# Side-chain replacements in a minibinder against an AraC/XylS-type protein

A methionine in a loop marks this site, lying against the starting binder's third and fourth helices. It belongs to the target, an HTH araC/xylS-type domain-containing protein from Enterococcus faecium.

Target sequence, possibly a single domain: MPLSNISLCDLSTFTGFSKYHFIRMFTREKGISPYRFIECTKMTEAKKMLKAGEDLSNITYQLGFGSQSHFTNFFKKYAMVTPKQYSKLYNA

Starting minibinder, 93 residues: SLEKEAKEILDYVKKNPIKSEKESKEILKKLKSILNRSSVEEIGEAGKDLLKAIQIARKDFKKYSSKKEFLELVKIYDKLEDKKYEKYKAAFN

Modelled complex:
């Protein structure tokens, strides 16, 4: 199943809890905020897909980014290189 | 300490744009040294300061042709981040 389409807003709406209350409960149980956990999970999956040579469009879609531009900016923030540069670093 | 060294580099790059290839290589060498001496347990707050320092100076590293040294730094940081995520995953189990 792709990771697309699941957001913290969707989870809070489904559970009936406020967004604030959900963040607090998740952080207490897991020791890390749900936002940061989702970011780490998406980064790990993105790296795996890039090392496997997957297309940026597929990665964008499967990880639930609204555009390749949004994925590229997200990835650069945490990896210091673009997804294309990262792929070349490990596949060249 | 690693935290102190990382904060010193961060404070330096905030105040001082990198203006030469020589300076770019010196800063990258210091960043790599800190990362290579770090374990997952020790990287903590030092990791946050190092990432911020790299983000601030990224344009200068690119501008001054320190590309090979920068990519080596990226690989070292990438390995540490993978180990850090494995700790988060283990906490679920």

All structures here, and all verdicts on whether a replacement strengthens, weakens or maintains binding, come from computation rather than measurement. Each step modifies the reference, meaning the best binder so far. Replaced residues are the binder's, and the residues they contact are the target's.

## Step 1: K75F/Y77V/K84E/Y88D

In helix 4, Lys75 touches target Leu89 and Tyr90, Tyr77 touches Met80, Lys84 lies near the like-charged Arg36, and Tyr88 rests on Ile32 and Cys40. The variant ranks lower and is dropped. It cannot be placed reliably on the target. Putting aspartate on a nonpolar patch may hurt, but no replacement is isolated.

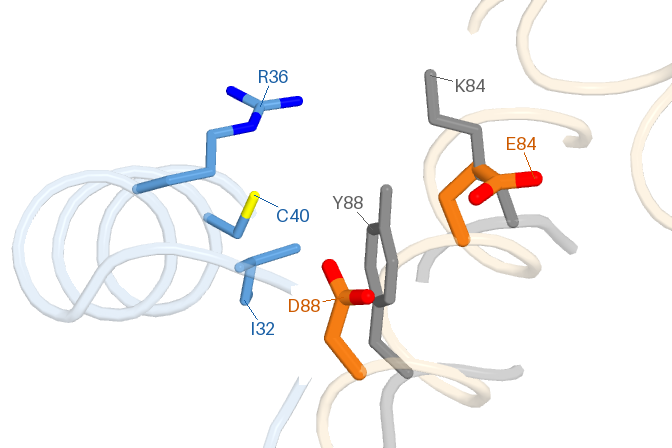
Y88D and K84E by target Ile32, Arg36 and Cys40, with old side chains gray, new ones orange and target residues blue. Here and below, any dashes link polar atoms that lie close in one sampled model; a bond that most other predictions lack is treated as absent in the text.

## Step 2: R58Y

Arg58, in helix 3, hydrogen-bonds to the backbone of target Met80. Predicted binding is about the same, and the reference stays. Tyrosine keeps the bond and leans on Met80, while binder Leu51 loses its contact there, possibly an even exchange.

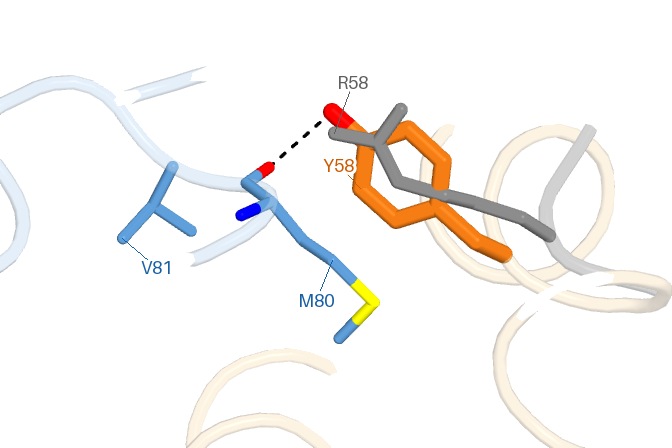
R58Y by target Met80 and Val81, with the old binder overlaid on the new pose.

## Step 3: L51Y/K75W/Y77I/D78W

Leu51 in helix 3 and Tyr77 both touch target Met80, and Lys75 meets Leu89 and Tyr90. Asp78, in helix 4, forms a salt bridge with Lys47 and hydrogen bonds with Tyr86 and Tyr90. This set underperforms badly in silico and is discarded. No dependable pose emerges, perhaps because bulky rings crowd the interface or disrupt its polar bonds.

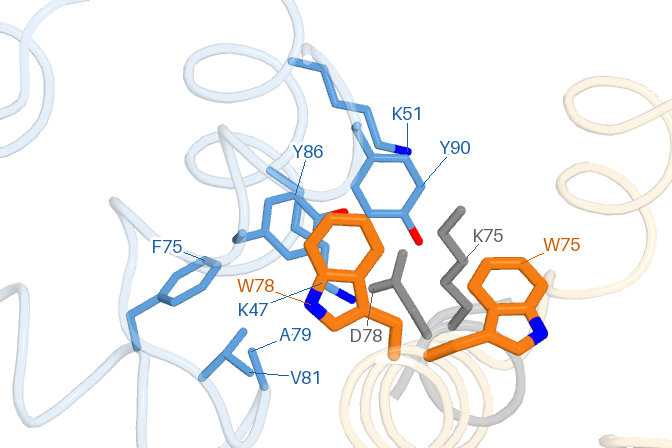
D78W and K75W, overlaid on the earlier pose, by target Lys47, Lys51, Phe75, Ala79, Val81, Tyr86 and Tyr90.

## Step 4: Y88M

Tyr88 lies against target Ile32 and Cys40. The replacement ranks about level and is not adopted. Methionine keeps both contacts and reaches Phe37, suggesting that this nonpolar patch does not require an aromatic partner.

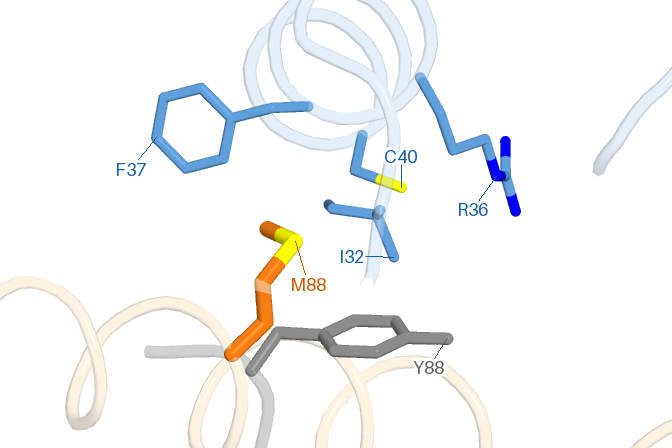
Y88M by target Ile32, Arg36, Phe37 and Cys40.

## Step 5: I54W/F70V/L71Y/K75P

Ile54, in helix 3, contacts target Met80. In helix 4, Phe70 grazes Met80 and Val81, Leu71 meets Leu89, and Lys75 meets Leu89 and Tyr90. Binding is predicted to be worse, so the reference holds. The pose is uncertain. Proline may distort helix 4, though the other replacements could contribute.

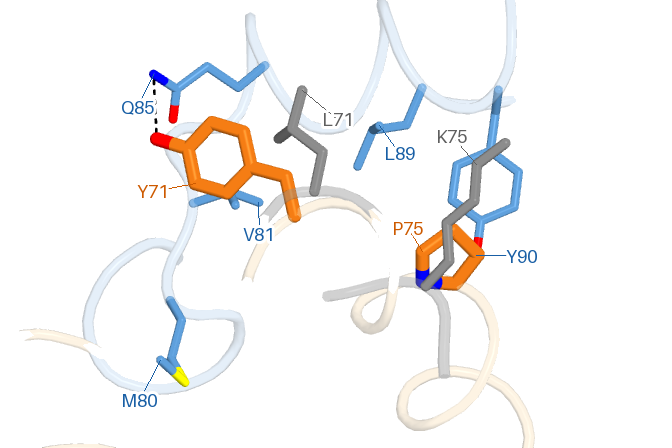
L71Y and K75P by target Met80, Val81, Gln85, Leu89 and Tyr90.

## Step 6: L71F

Leu71 sits against target Leu89. The ranking hardly moves, and leucine stays. Phenylalanine also reaches Val81, and binder Glu81 gains a salt bridge with target Arg36. There seems to be room for a ring, without a clear benefit.

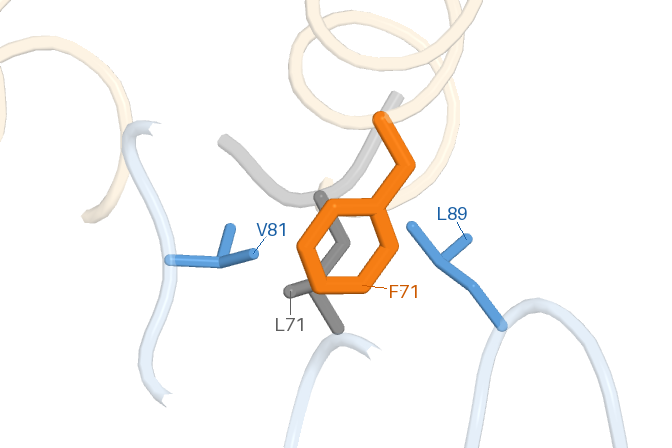
L71F by target Val81 and Leu89.

## Step 7: R58N

Arg58 donates a hydrogen bond to the target's Met80 backbone. The variant performs comparably in silico and is set aside. Asparagine touches Met80 without that bond, which therefore appears dispensable.

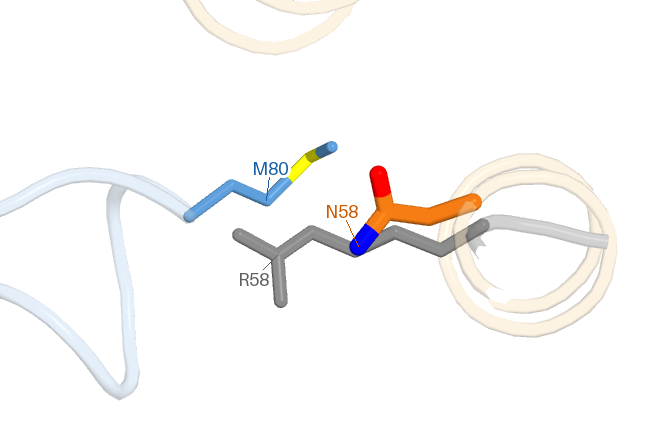
R58N by target Met80, with the old binder overlaid on the new pose.

## Step 8: D78L

Asp78 pairs with target Lys47 and hydrogen-bonds to Tyr86 and Tyr90. The variant is predicted to bind far more weakly, and aspartate stays. No reliable pose is found. Leucine is similar in size but has neither charge nor hydrogen-bond acceptors on its side chain, so loss of the polar network is the likely cause.

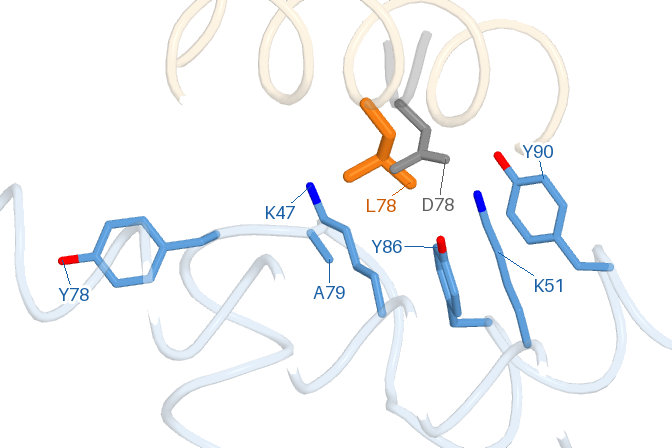
D78L by target Lys47, Lys51, Tyr78, Ala79, Tyr86 and Tyr90.

## Step 9: K75R

Lys75 runs alongside target Leu89 and Tyr90. Predicted binding is essentially unchanged, as is the reference. Arginine touches only Leu89, while at target Met80 binder Arg58 gains packing and Leu51 loses it. Either long, positive side chain seems acceptable here.

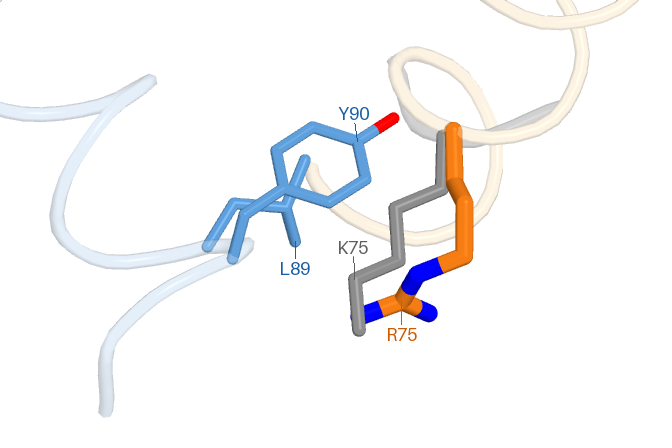
K75R by target Leu89 and Tyr90.

## Step 10: Y77M

Tyr77 rests on target Met80. The variant roughly ties with the reference and is not kept. Methionine touches Ala79 and Met80. Binder Arg58 and Leu73 gain packing against Met80, but Leu51's contact and Arg58's hydrogen bond disappear, so the shifts may cancel.

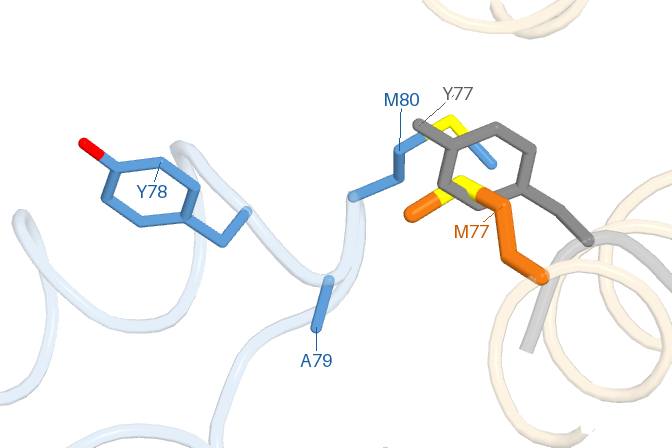
Y77M by target Tyr78, Ala79 and Met80.

## Step 11: E81Q

Glu81, in helix 4, only brushes target Lys47. The variant ranks far higher and becomes the reference. Glutamine hydrogen-bonds to Lys47 and to the backbone of Tyr78, and also lies against that tyrosine. Its amide can both donate and accept hydrogen bonds, which probably suits these partners better than a carboxylate that only accepts. Among other shifts, binder Tyr85 reaches target Phe37, and binder Lys84 no longer sits near Arg36.

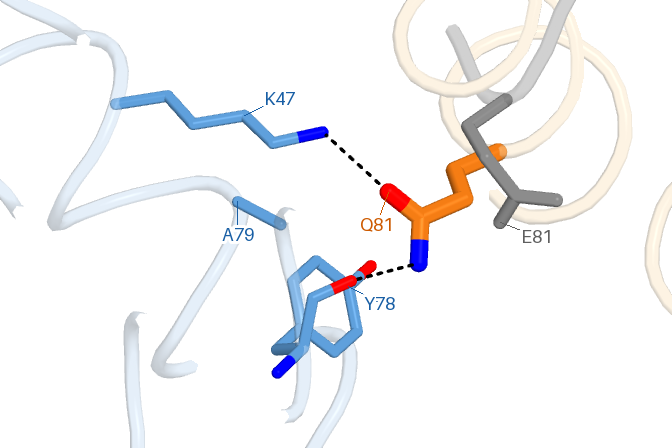
E81Q by target Lys47, Tyr78 and Ala79.

## Step 12: Y77K

Tyr77 still contacts target Met80. Tighter binding is predicted, and Y77K is carried forward. Lysine keeps that contact and hydrogen-bonds to the target's Tyr78 backbone, while the backbone of binder Phe92 gains a bond to Lys30. The lysine's hydrocarbon stem plausibly preserves packing while its amine adds an anchor.

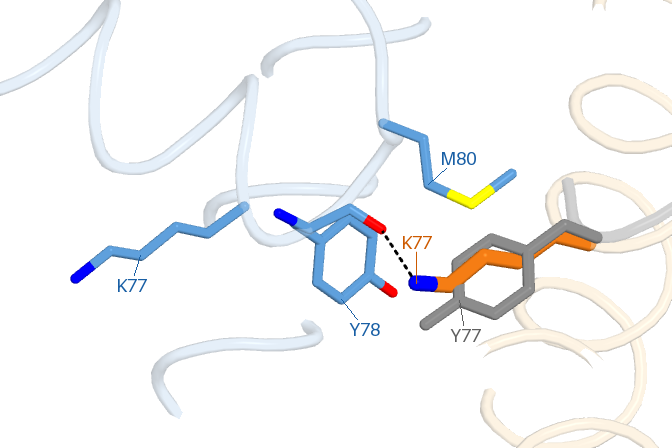
Y77K by target Lys77, Tyr78 and Met80.

## Step 13: L71F/K77L/Y85W/Y88H

Leu71 touches target Leu89, and Lys77 engages Tyr78 and Met80. Further along helix 4, Tyr85 covers Phe37, Cys40, Thr41 and Thr44, bonding to Thr41, and Tyr88 meets Ile32 and Phe37. The combination underperforms in silico and is dropped.

Phe71 adds Val81, Trp85 bonds to Thr44 instead, and His88 trades Phe37 for Gly31. Leu77 cannot bond to the Tyr78 backbone, and the binder's backbone bonds to Lys30 vanish. These lost bonds may explain the decline, though none is tested alone.

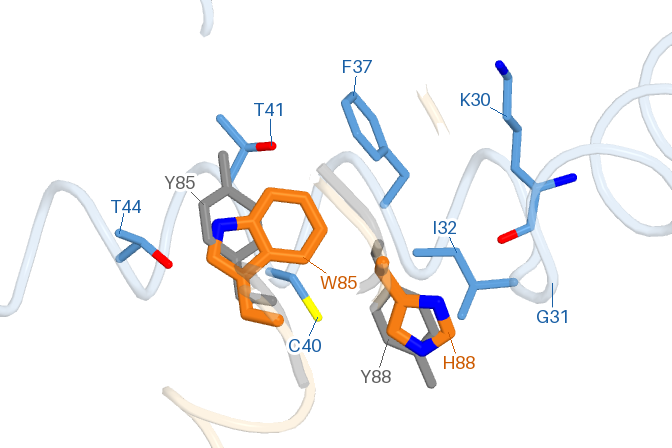
Y85W and Y88H by target Lys30, Gly31, Ile32, Phe37, Cys40, Thr41 and Thr44.

## Step 14: R58E/L73R/Q81M/K89R

Arg58 and helix 4's Leu73 touch target Met80, Gln81 bonds to Lys47 and Tyr78, and Lys89, late in helix 4, skims Phe37. Predicted binding is much worse, leaving the reference in place. Glu58 retains Met80, Arg73 scarcely reaches it, and Arg89 has no lasting partner. Met81 touches Tyr78 but makes neither hydrogen bond. That loss is a plausible cause, as are the changes in charge beside Met80.

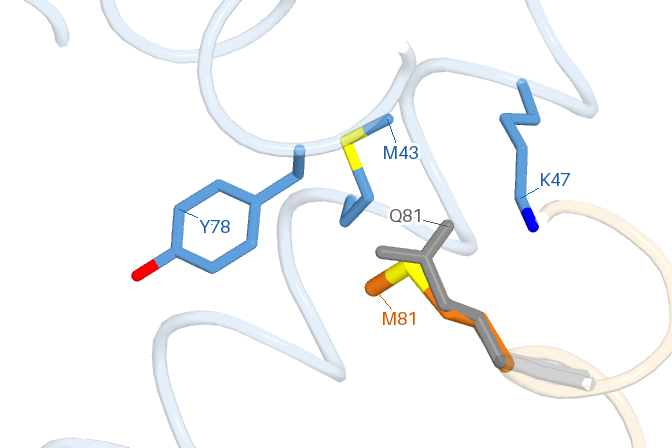
Q81M by target Met43, Lys47 and Tyr78.

## Step 15: L71R/K77F/Y88F/K89V

Leu71 meets target Leu89, Lys77 engages Tyr78 and Met80, Tyr88 touches Ile32 and Phe37, and Lys89 grazes Phe37. The variant ranks far lower and is discarded. Arg71, Phe77 and Phe88 keep their packing partners, and Val89 makes no consistent contact. The hydrogen bonds from position 77 to target Tyr78 and from binder Phe92 to Lys30 are gone, which may account for part of the fall.

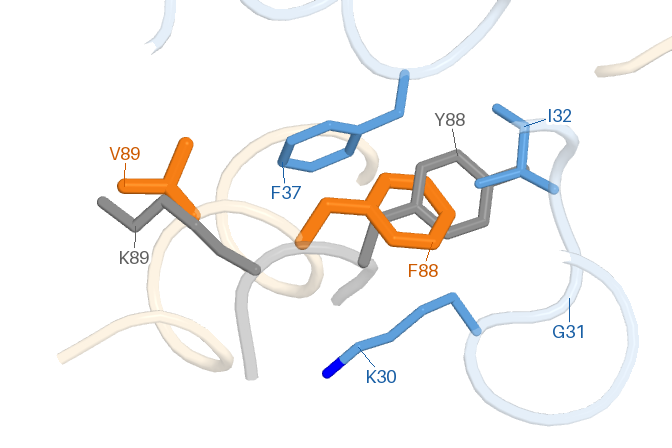
Y88F and K89V by target Lys30, Gly31, Ile32 and Phe37.

## Step 16: E41K/R58K/D82Q/F92E

Glu41, in helix 3, has no regular target partner, Arg58 touches Met80, and Asp82 in helix 4 forms a salt bridge with Lys47. Phe92, in the terminal loop, contacts Leu3, Phe26, Lys30 and Phe37, its backbone bonding to Lys30. This set outperforms the reference in silico and takes its place.

Lys41 remains unengaged, Lys58 keeps Met80, and Gln82 and Glu92 only brush Thr44 and Glu29, respectively. The binder's tail finds other contacts: Lys89's backbone bonds to target Lys30, Ala91 touches Lys30, and Asn93 touches Glu29. This rearrangement may help, but the contacts do not clearly explain the gain, and no single replacement can be credited.

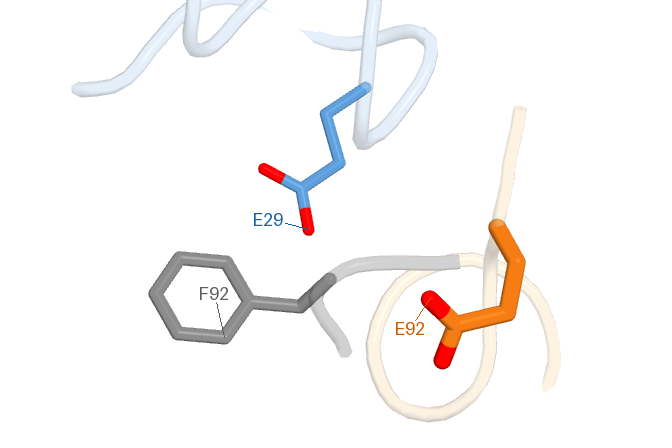
F92E by target Glu29, with the old binder overlaid on the new pose.

## Step 17: L71I/L73F/K77R/K89R

Leu71 touches target Leu89, Leu73 touches Met80, Lys77 engages Tyr78 and Met80, and Lys89's backbone bonds to Lys30. Far weaker binding is predicted, so the reference stands. Ile71 and Phe73 keep their partners, but Arg77 loses the Tyr78 bond and Arg89 hardly meets Lys30. Binder Val74, Lys75 and Ala91 also lose packing. Conserving charge and hydrophobicity apparently does not conserve the fit.

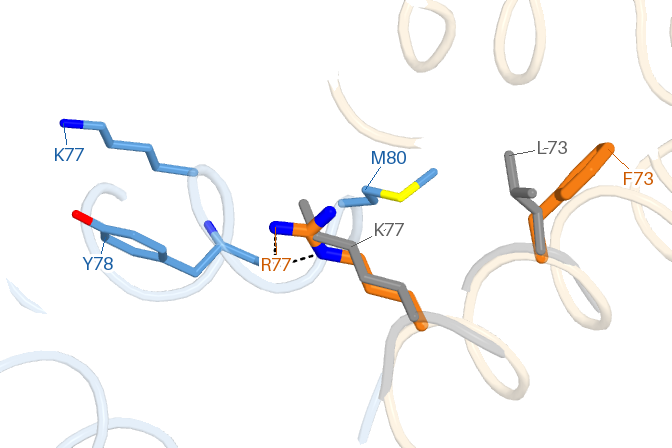
K77R and L73F by target Lys77, Tyr78 and Met80.

## Step 18: I54W/K77L/D78L/N93H

Ile54 and Lys77 touch target Met80, with Lys77 also bonding to Tyr78. Asp78 links Lys47, Tyr86 and Tyr90, and the terminal Asn93 meets Glu29. The variant ranks much lower and is not kept. It has no trustworthy pose. D78L, damaging alone in step 8, could be sufficient, leaving the other replacements' effects unknown.

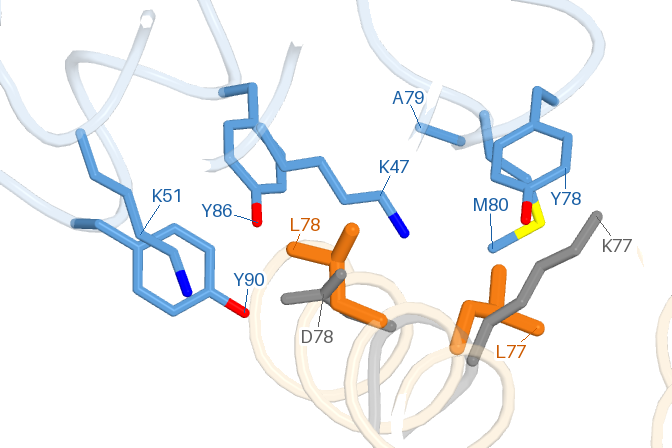
D78L and K77L, overlaid on the earlier pose, by target Lys47, Lys51, Tyr78, Ala79, Met80, Tyr86 and Tyr90.

## The final design

The best design comes from step 16 and carries E41K/R58K/Y77K/E81Q/D82Q/F92E. It ranks far above the start, and its interface is predicted with confidence.

Final sequence: SLEKEAKEILDYVKKNPIKSEKESKEILKKLKSILNRSSVKEIGEAGKDLLKAIQIAKKDFKKYSSKKEFLELVKIKDKLQQKKYEKYKAAEN

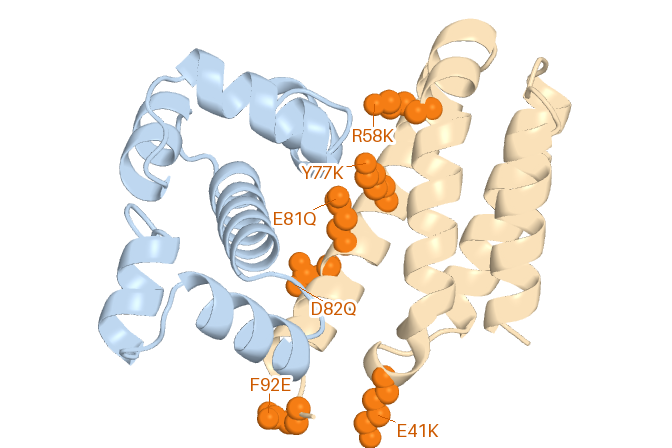
The final complex, with the target pale blue, the binder pale orange and side chains that differ from the start as orange spheres.

## What this target wants

The predictions favor a polar core on binder helix 4. Aspartate at 78 joins target Lys47, Tyr86 and Tyr90. Glutamine at 81 bridges Lys47 and the target's Tyr78 backbone, and lysine at 77 bonds to that backbone while lying against Met80.

Around this core, the favored design covers target Met80 with Ile54, Leu73 and Val74, and sets Tyr85 and Tyr88 on the patch around target Phe37. Binder positions 58, 71, 75 and 88 tolerate the single replacements tried, but added nonpolar contact alone brings no predicted gain.

The predictions argue most directly against a hydrophobic residue at 78. Combinations that remove the hydrogen bonds at 77 or 81, or put proline in helix 4, also fare poorly, though their individual replacements are not tested separately.